Mutations in a nanobody against a phage integrase N-terminal SAM-like domain

The nanobody covered a mostly helical surface of the phage integrase N-terminal SAM-like domain-containing protein from Actinomycetes. One helix ran through the middle of the site, flanked by a second helix and neighboring loops.

Target sequence: METILLAPSASLPVEDRLHLAIAAYLARYKDLSRKHAATDLRAFVSWCQERGLQPLQAQRPHIELYVRWMQEQARYKPSTVSRRLSVVIGFFRTCVIDGVLEHSPADYVRRPHVPPESPTLA

Starting nanobody: QVQLQESGGGLVQPGGSLRLSCIASGRITSGYIMGWFRQVPGKERTFVSGISWSRGSTYYVNSVKGRFTISRDRAKNTVYLQMNSLKPEDTAVYYCAAFRVDTYTVYWGQGTQVTVSS

All structures and outcomes here were computed, and none was tested by experiment. Numbering is sequential along each chain, with no antibody scheme applied.

At the start, binder I33 in CDR1, Y59 in CDR2, F99 and V101 in CDR3, and framework F37, F47 and W108 lay against the target's central helix, between H19 and A27. Binder Y104 reached across to the second helix, around target A38 to R42. Each mutant was compared with its parent, the best design up to that point.

Mutant 1. S52K+F99M+Y104W left predicted binding about the same. In CDR2, K52 turned a marginal contact with target D16 into a salt bridge. In CDR3, M99 kept target I22 and A23 but lost H19, while W104 added target V45 to the tyrosine's contacts. Gains and losses may have cancelled, and the parent was retained.

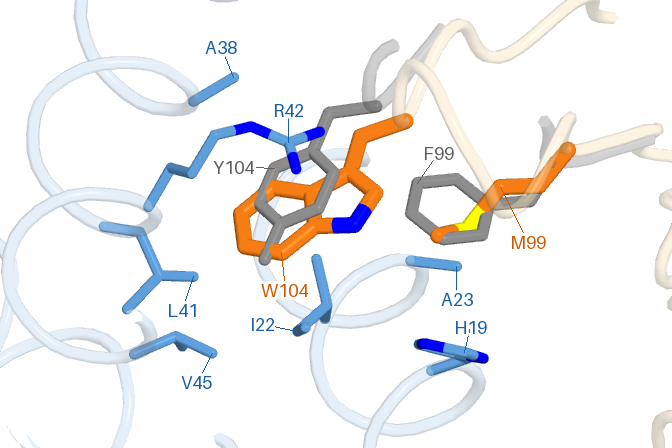
Y104W and F99M near target H19, I22, A23 and V45, with old side chains gray, new ones orange and target residues blue. In every panel, a dashed line is a polar contact in that particular model; the text counts only contacts that most of the models share.

Mutant 2. F99Y made no real difference in silico. The ring still lay against target H19, I22 and A23, and its new hydroxyl allowed a hydrogen bond to H19. That bond may only have repaid the cost of taking the hydroxyl out of water.

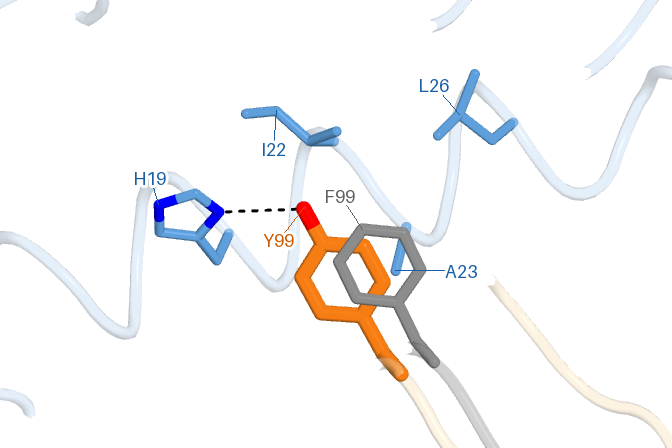
F99Y with target H19, I22, A23 and L26.

Mutant 3. F99G was a poorer predicted binder. Without a side chain, the position lost its hold on target H19, I22 and A23. Binder V106 picked up A23, but apparently could not replace a large side chain covering the central helix.

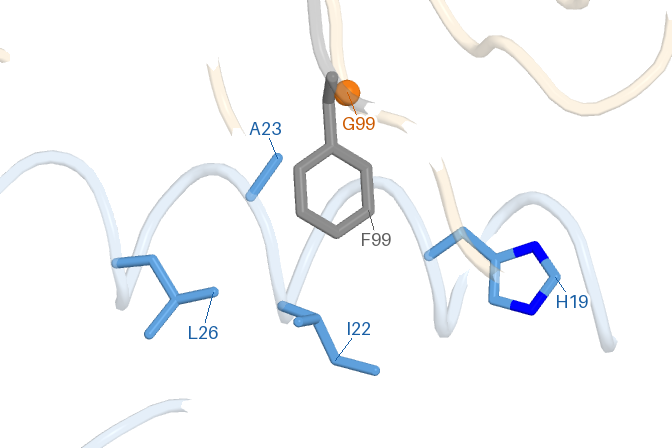
F99G with target H19, I22, A23 and L26.

Mutant 4. Y104W alone outperformed the parent in silico and was carried forward. Tryptophan kept target I22, L26, A38, L41 and R42 and also reached V45, although the backbone hydrogen bond from binder T103 to target R42 was lost. The larger ring probably filled this mostly nonpolar pocket between the helices more completely. The result suggested that S52K and F99M together had offset this benefit in mutant 1.

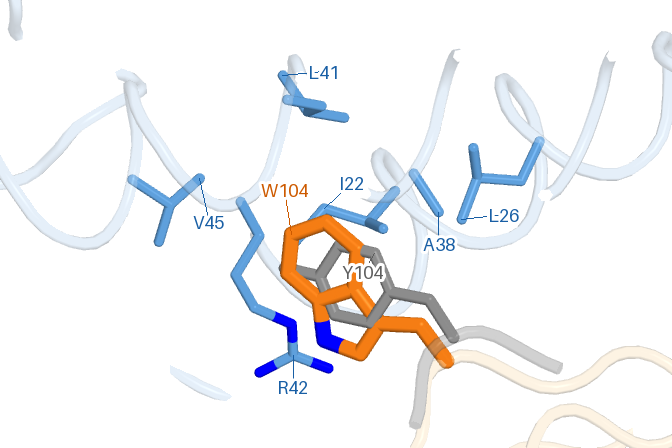
Y104W among target I22, L26, A38, L41, R42 and V45.

Mutant 5. R55Y+S57L+V106D was computed to be strongly unfavorable. The complex could no longer be modelled with confidence, so its contacts were unknown. In the parent, CDR2 R55 had formed a salt bridge with target D16, S57 had grazed the same region, and CDR3 V106 had rested against target R34. No single mutation could be blamed.

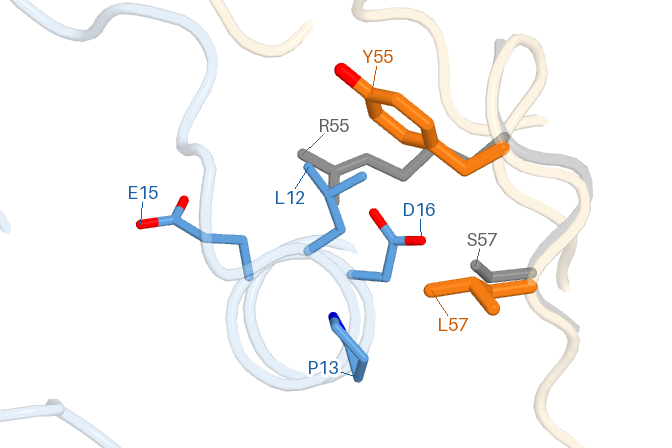
S57L and R55Y with target L12, P13, E15 and D16.

Mutant 6. With I33V, predicted binding was essentially unchanged. The shorter CDR1 side chain kept target L20 but no longer reached H19, and binder W104 lost target L26. Trimming one methyl group here seemed tolerable, but gave no reason to replace the parent.

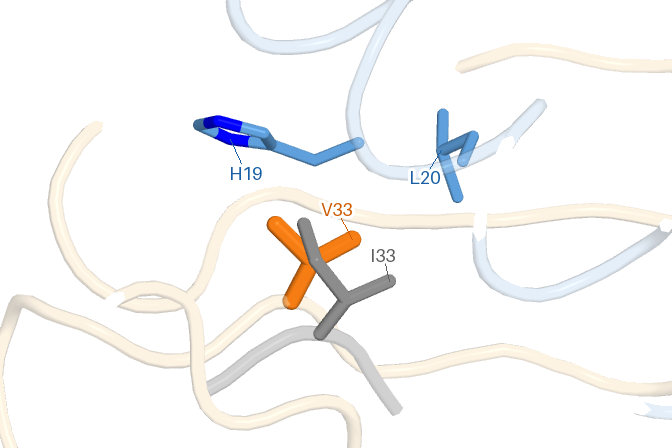
I33V with target H19 and L20.

Mutant 7. V106F was a better predicted binder and became the parent. Valine had touched only target R34, whereas phenylalanine also covered A23, L26 and A27. The small alanines probably left room for a larger nonpolar side chain to settle against the helix. Framework E44 also came into contact with target R28.

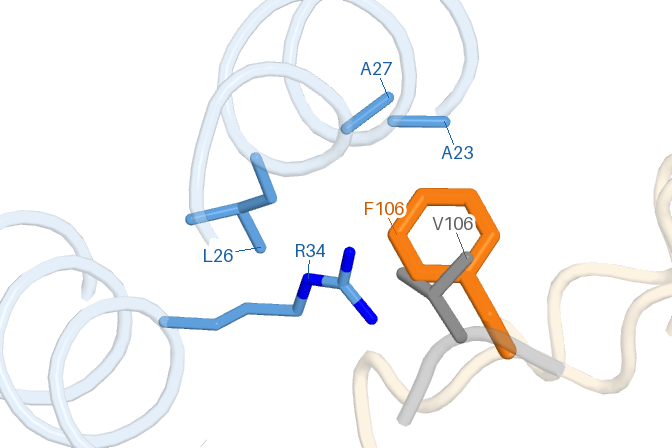
V106F with target A23, L26, A27 and R34.

Mutant 8. W104D underperformed in silico. Aspartate formed a salt bridge with target R42 and kept L26 and A38, but gave up I22, L41 and V45. Target R42 also exchanged its backbone hydrogen bond with binder D102 for one with V101. Charge pairing at the rim seemed a poor trade for filling the pocket.

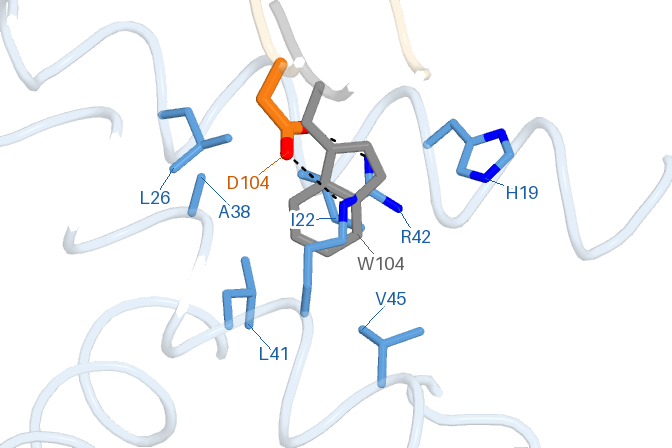
W104D with target I22, L26, A38, L41, R42 and V45.

Mutant 9. For S52T+T58S+T103M, predicted binding was weaker. Position 52 stayed against target D16 but lost its hydrogen bond, while position 58 in CDR2 and position 103 in CDR3 remained marginal, beside target L12 and R42 respectively. Binder E44 lost target R28, and the D102 backbone lost its bond to target R42. These losses could not be assigned to one mutation.

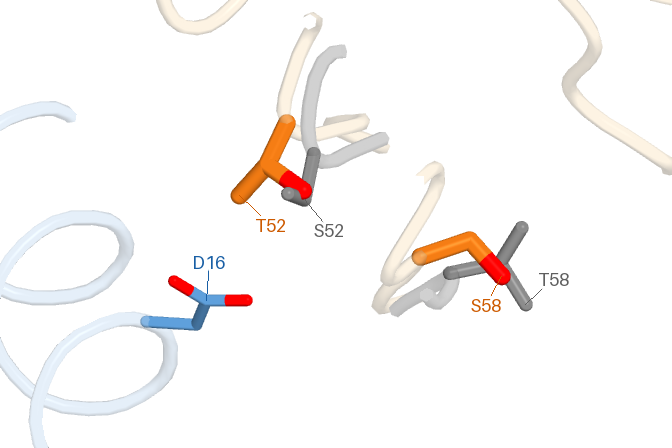
S52T and T58S with target D16.

Mutant 10. S52L was computed to be about neutral. Leucine replaced the serine's hydrogen bond to target D16 with simple packing, and binder R55 lost target P13. The hydrogen bond therefore looked dispensable, and its loss alone seemed unlikely to explain mutant 9.

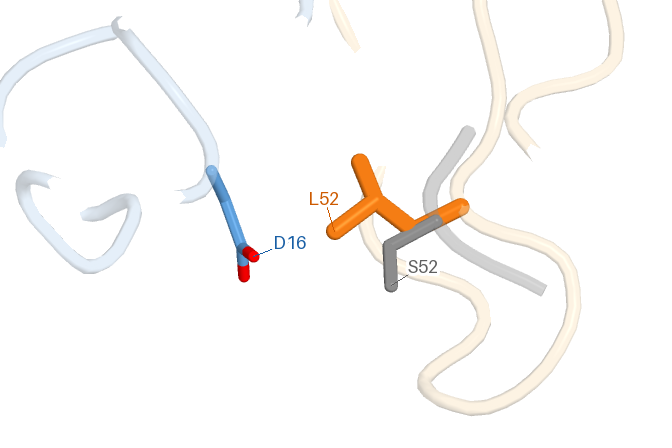
S52L beside target D16.

Mutant 11. F106M performed on a par with the parent in silico. Methionine kept only target A23, giving up L26, A27 and R34, so the contacts did not explain why it held up. A sizeable nonpolar group over A23 may have been enough. F106 stayed.

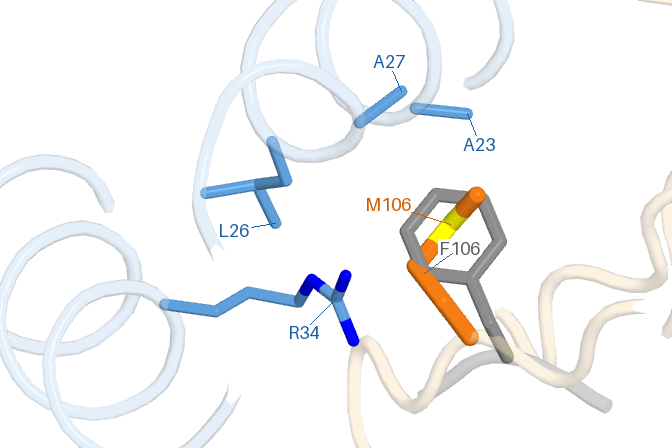
F106M with target A23, L26, A27 and R34.

Mutant 12. S57M did not appreciably shift predicted binding. Serine had only brushed target L12, P13 and D16, whereas methionine lay against P13, D16 and R17. This charged edge of the site probably offered little nonpolar surface to bury.

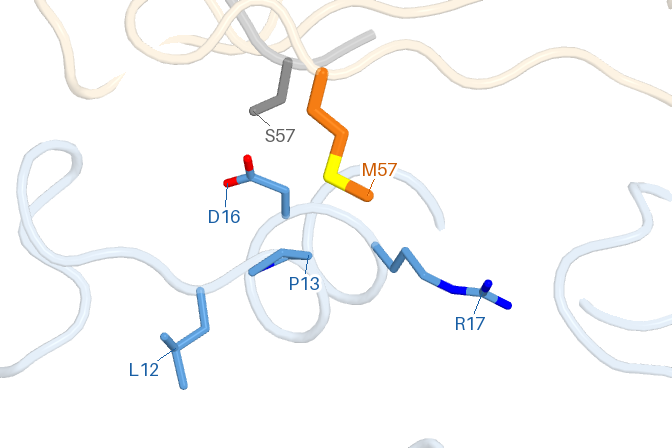
S57M with target L12, P13, D16 and R17.

Mutant 13. V101Q was neither a better nor a poorer predicted binder. Glutamine kept the valine's contact with target H19 and added a hydrogen bond to it. As with F99Y, a new bond to this histidine brought no evident benefit, perhaps because water could serve it equally well.

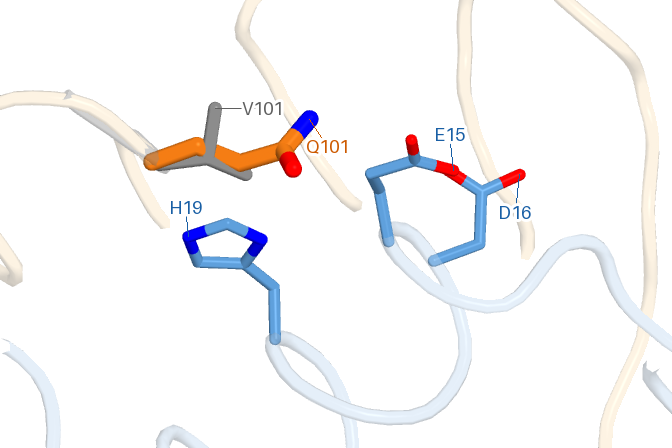
V101Q with target E15, D16 and H19.

Mutant 14. Predicted binding was far weaker with T103W. Like threonine, tryptophan only skimmed target R42, but neighboring binder D102 lost its backbone hydrogen bond to that arginine. The same bond had gone in mutant 9, which also enlarged position 103. Bulk here may have disturbed CDR3, though the contacts did not account for so large a drop.

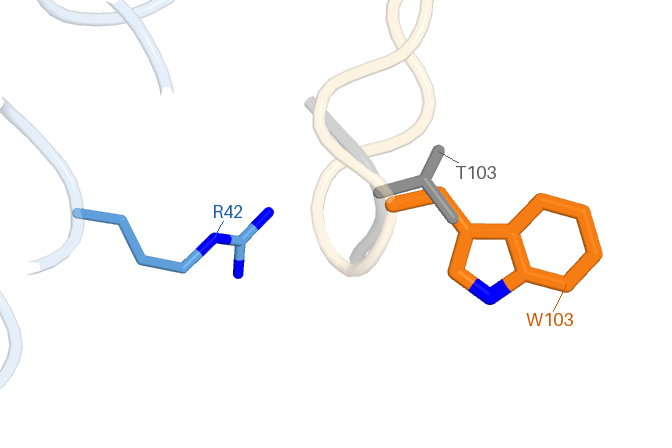
T103W beside target R42.

Mutant 15. I33P was computed to be unfavorable. Proline kept target L20 and lost H19, just as the tolerated valine had, so the cause probably lay elsewhere. The salt bridge from binder R55 to target D16 and the bond from the D102 backbone to target R42 both disappeared. Proline's constrained backbone and missing amide hydrogen may have unsettled the surrounding loops.

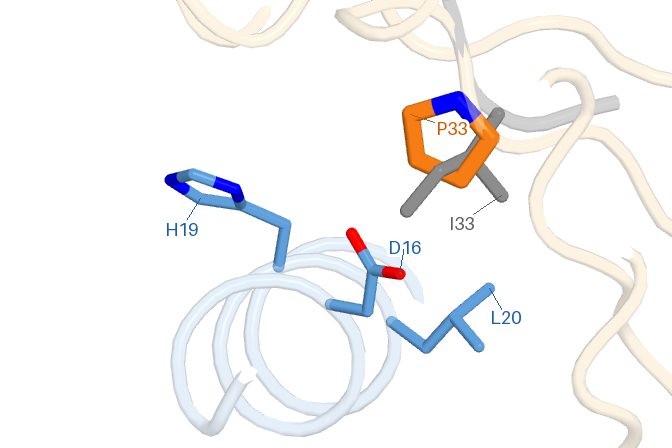
I33P with target D16, H19 and L20.

Mutant 16. F106Y underperformed the parent in silico. Tyrosine kept all the phenylalanine's contacts and added a hydrogen bond to the backbone of target A23, while binder E44 lost target R28. A helical backbone already has hydrogen-bond partners, so the hydroxyl may have gained too little to pay for its burial.

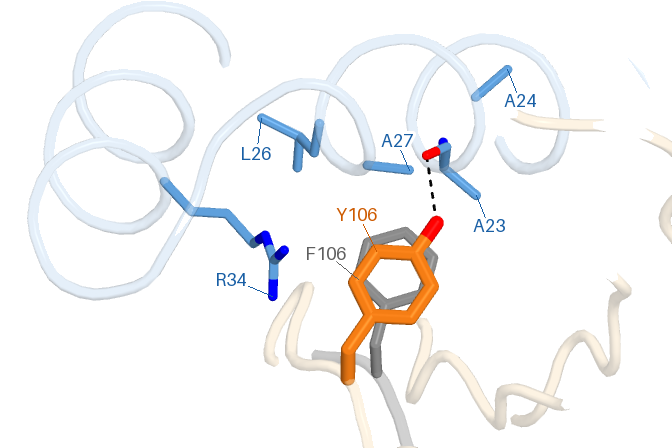
F106Y with target A23, A24, L26, A27 and R34.

Mutant 17. R55I left predicted binding roughly level. Isoleucine lost the salt bridge with target D16 and only grazed it and P13, while framework F37 gained target A23. The salt bridge appeared expendable, making its loss an unlikely sole explanation for mutant 5 or 15. The parent kept R55.

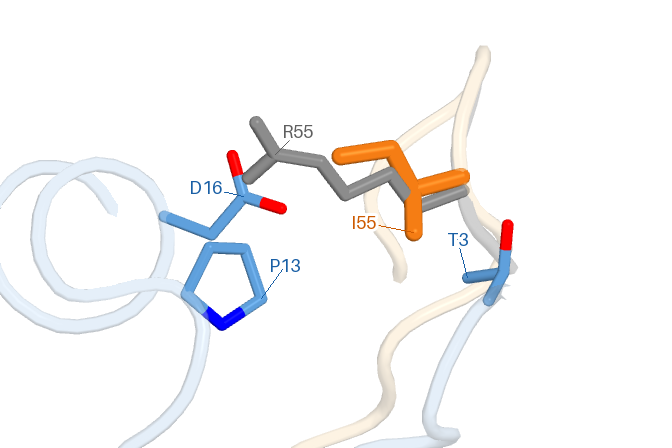
R55I with target T3, P13 and D16.

Mutant 18. S52D+S57R+W104E was a much poorer predicted binder. D52 lost contact with target D16, plausibly through charge repulsion, while R57 formed a salt bridge with it. E104 paired with target R42 but otherwise kept only L26. Emptying the pocket probably contributed, as with W104D, although the mutations were not separated.

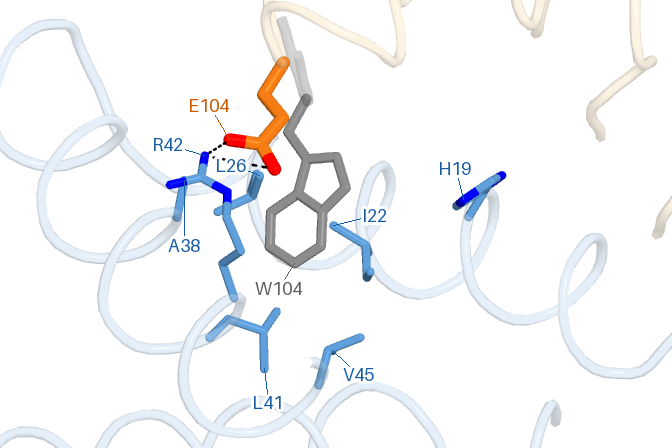
W104E with target I22, L26, A38, L41, R42 and V45.

Mutant 19. With T58I+Y59W+V101T, predicted binding was stronger, and this mutant became the parent. I58 remained marginal beside target L12, and T101 touched target H19 as valine had. W59 kept target L20 and the hydrogen bond to the D98 backbone, gave up backbone bonds to target G99 and V100, and packed against L12 and G99 instead of V100. Its contacts changed most, but none of the three mutations was tested alone.

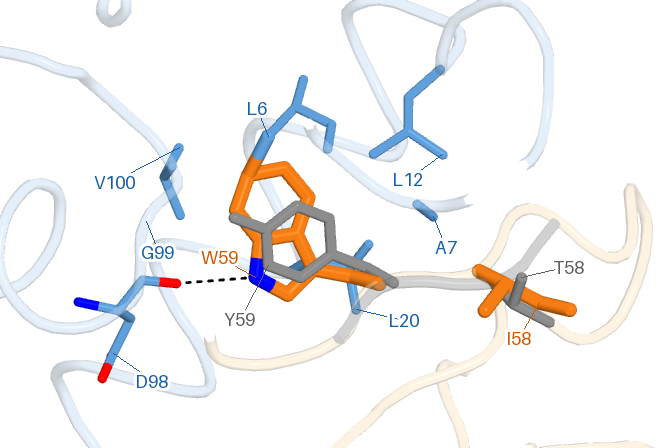
Y59W and T58I with target L12, L20, D98, G99 and V100.

Mutant 19 was the best design overall, carrying T58I+Y59W+V101T+Y104W+V106F. It was a far better predicted binder than the starting nanobody, and its interface was modelled with confidence.

Final nanobody: QVQLQESGGGLVQPGGSLRLSCIASGRITSGYIMGWFRQVPGKERTFVSGISWSRGSIWYVNSVKGRFTISRDRAKNTVYLQMNSLKPEDTAVYYCAAFRTDTWTFYWGQGTQVTVSS

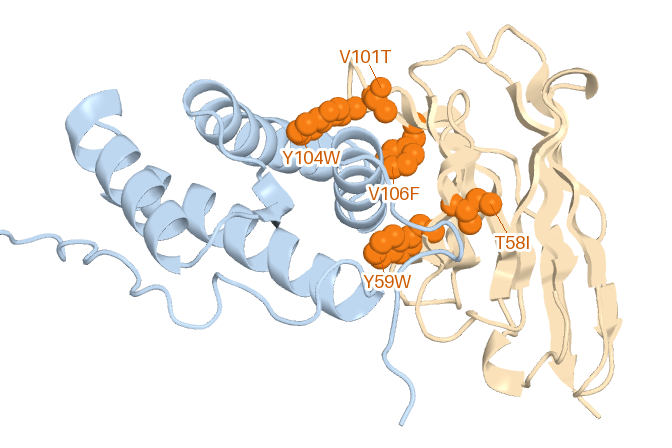
The final complex, with the target pale blue, the binder pale orange and side chains that differ from the start as orange spheres.

For this target, the predictions favored nonpolar coverage of the central helix and the pocket beside it. Binder position 104 did best with tryptophan, reaching target I22, L26, A38, L41, R42 and V45. Position 106 suited phenylalanine or methionine over target A23, and position 99 wanted a large side chain such as phenylalanine or tyrosine. Isoleucine or valine served at position 33 against target L20. Tryptophan at position 59, between target L12, L20 and G99, was favored as part of a set with I58 and T101.

Added hydrogen bonds to target H19 brought no predicted gain, and individual polar contacts with target D16 were replaceable. The predictions argued against acidic residues at binder position 104, glycine at 99, tyrosine at 106, proline at 33 and bulk at 103. Several poorer mutants lost the hydrogen bond between the binder D102 backbone and target R42, so the CDR3 shape that supported it appeared worth preserving.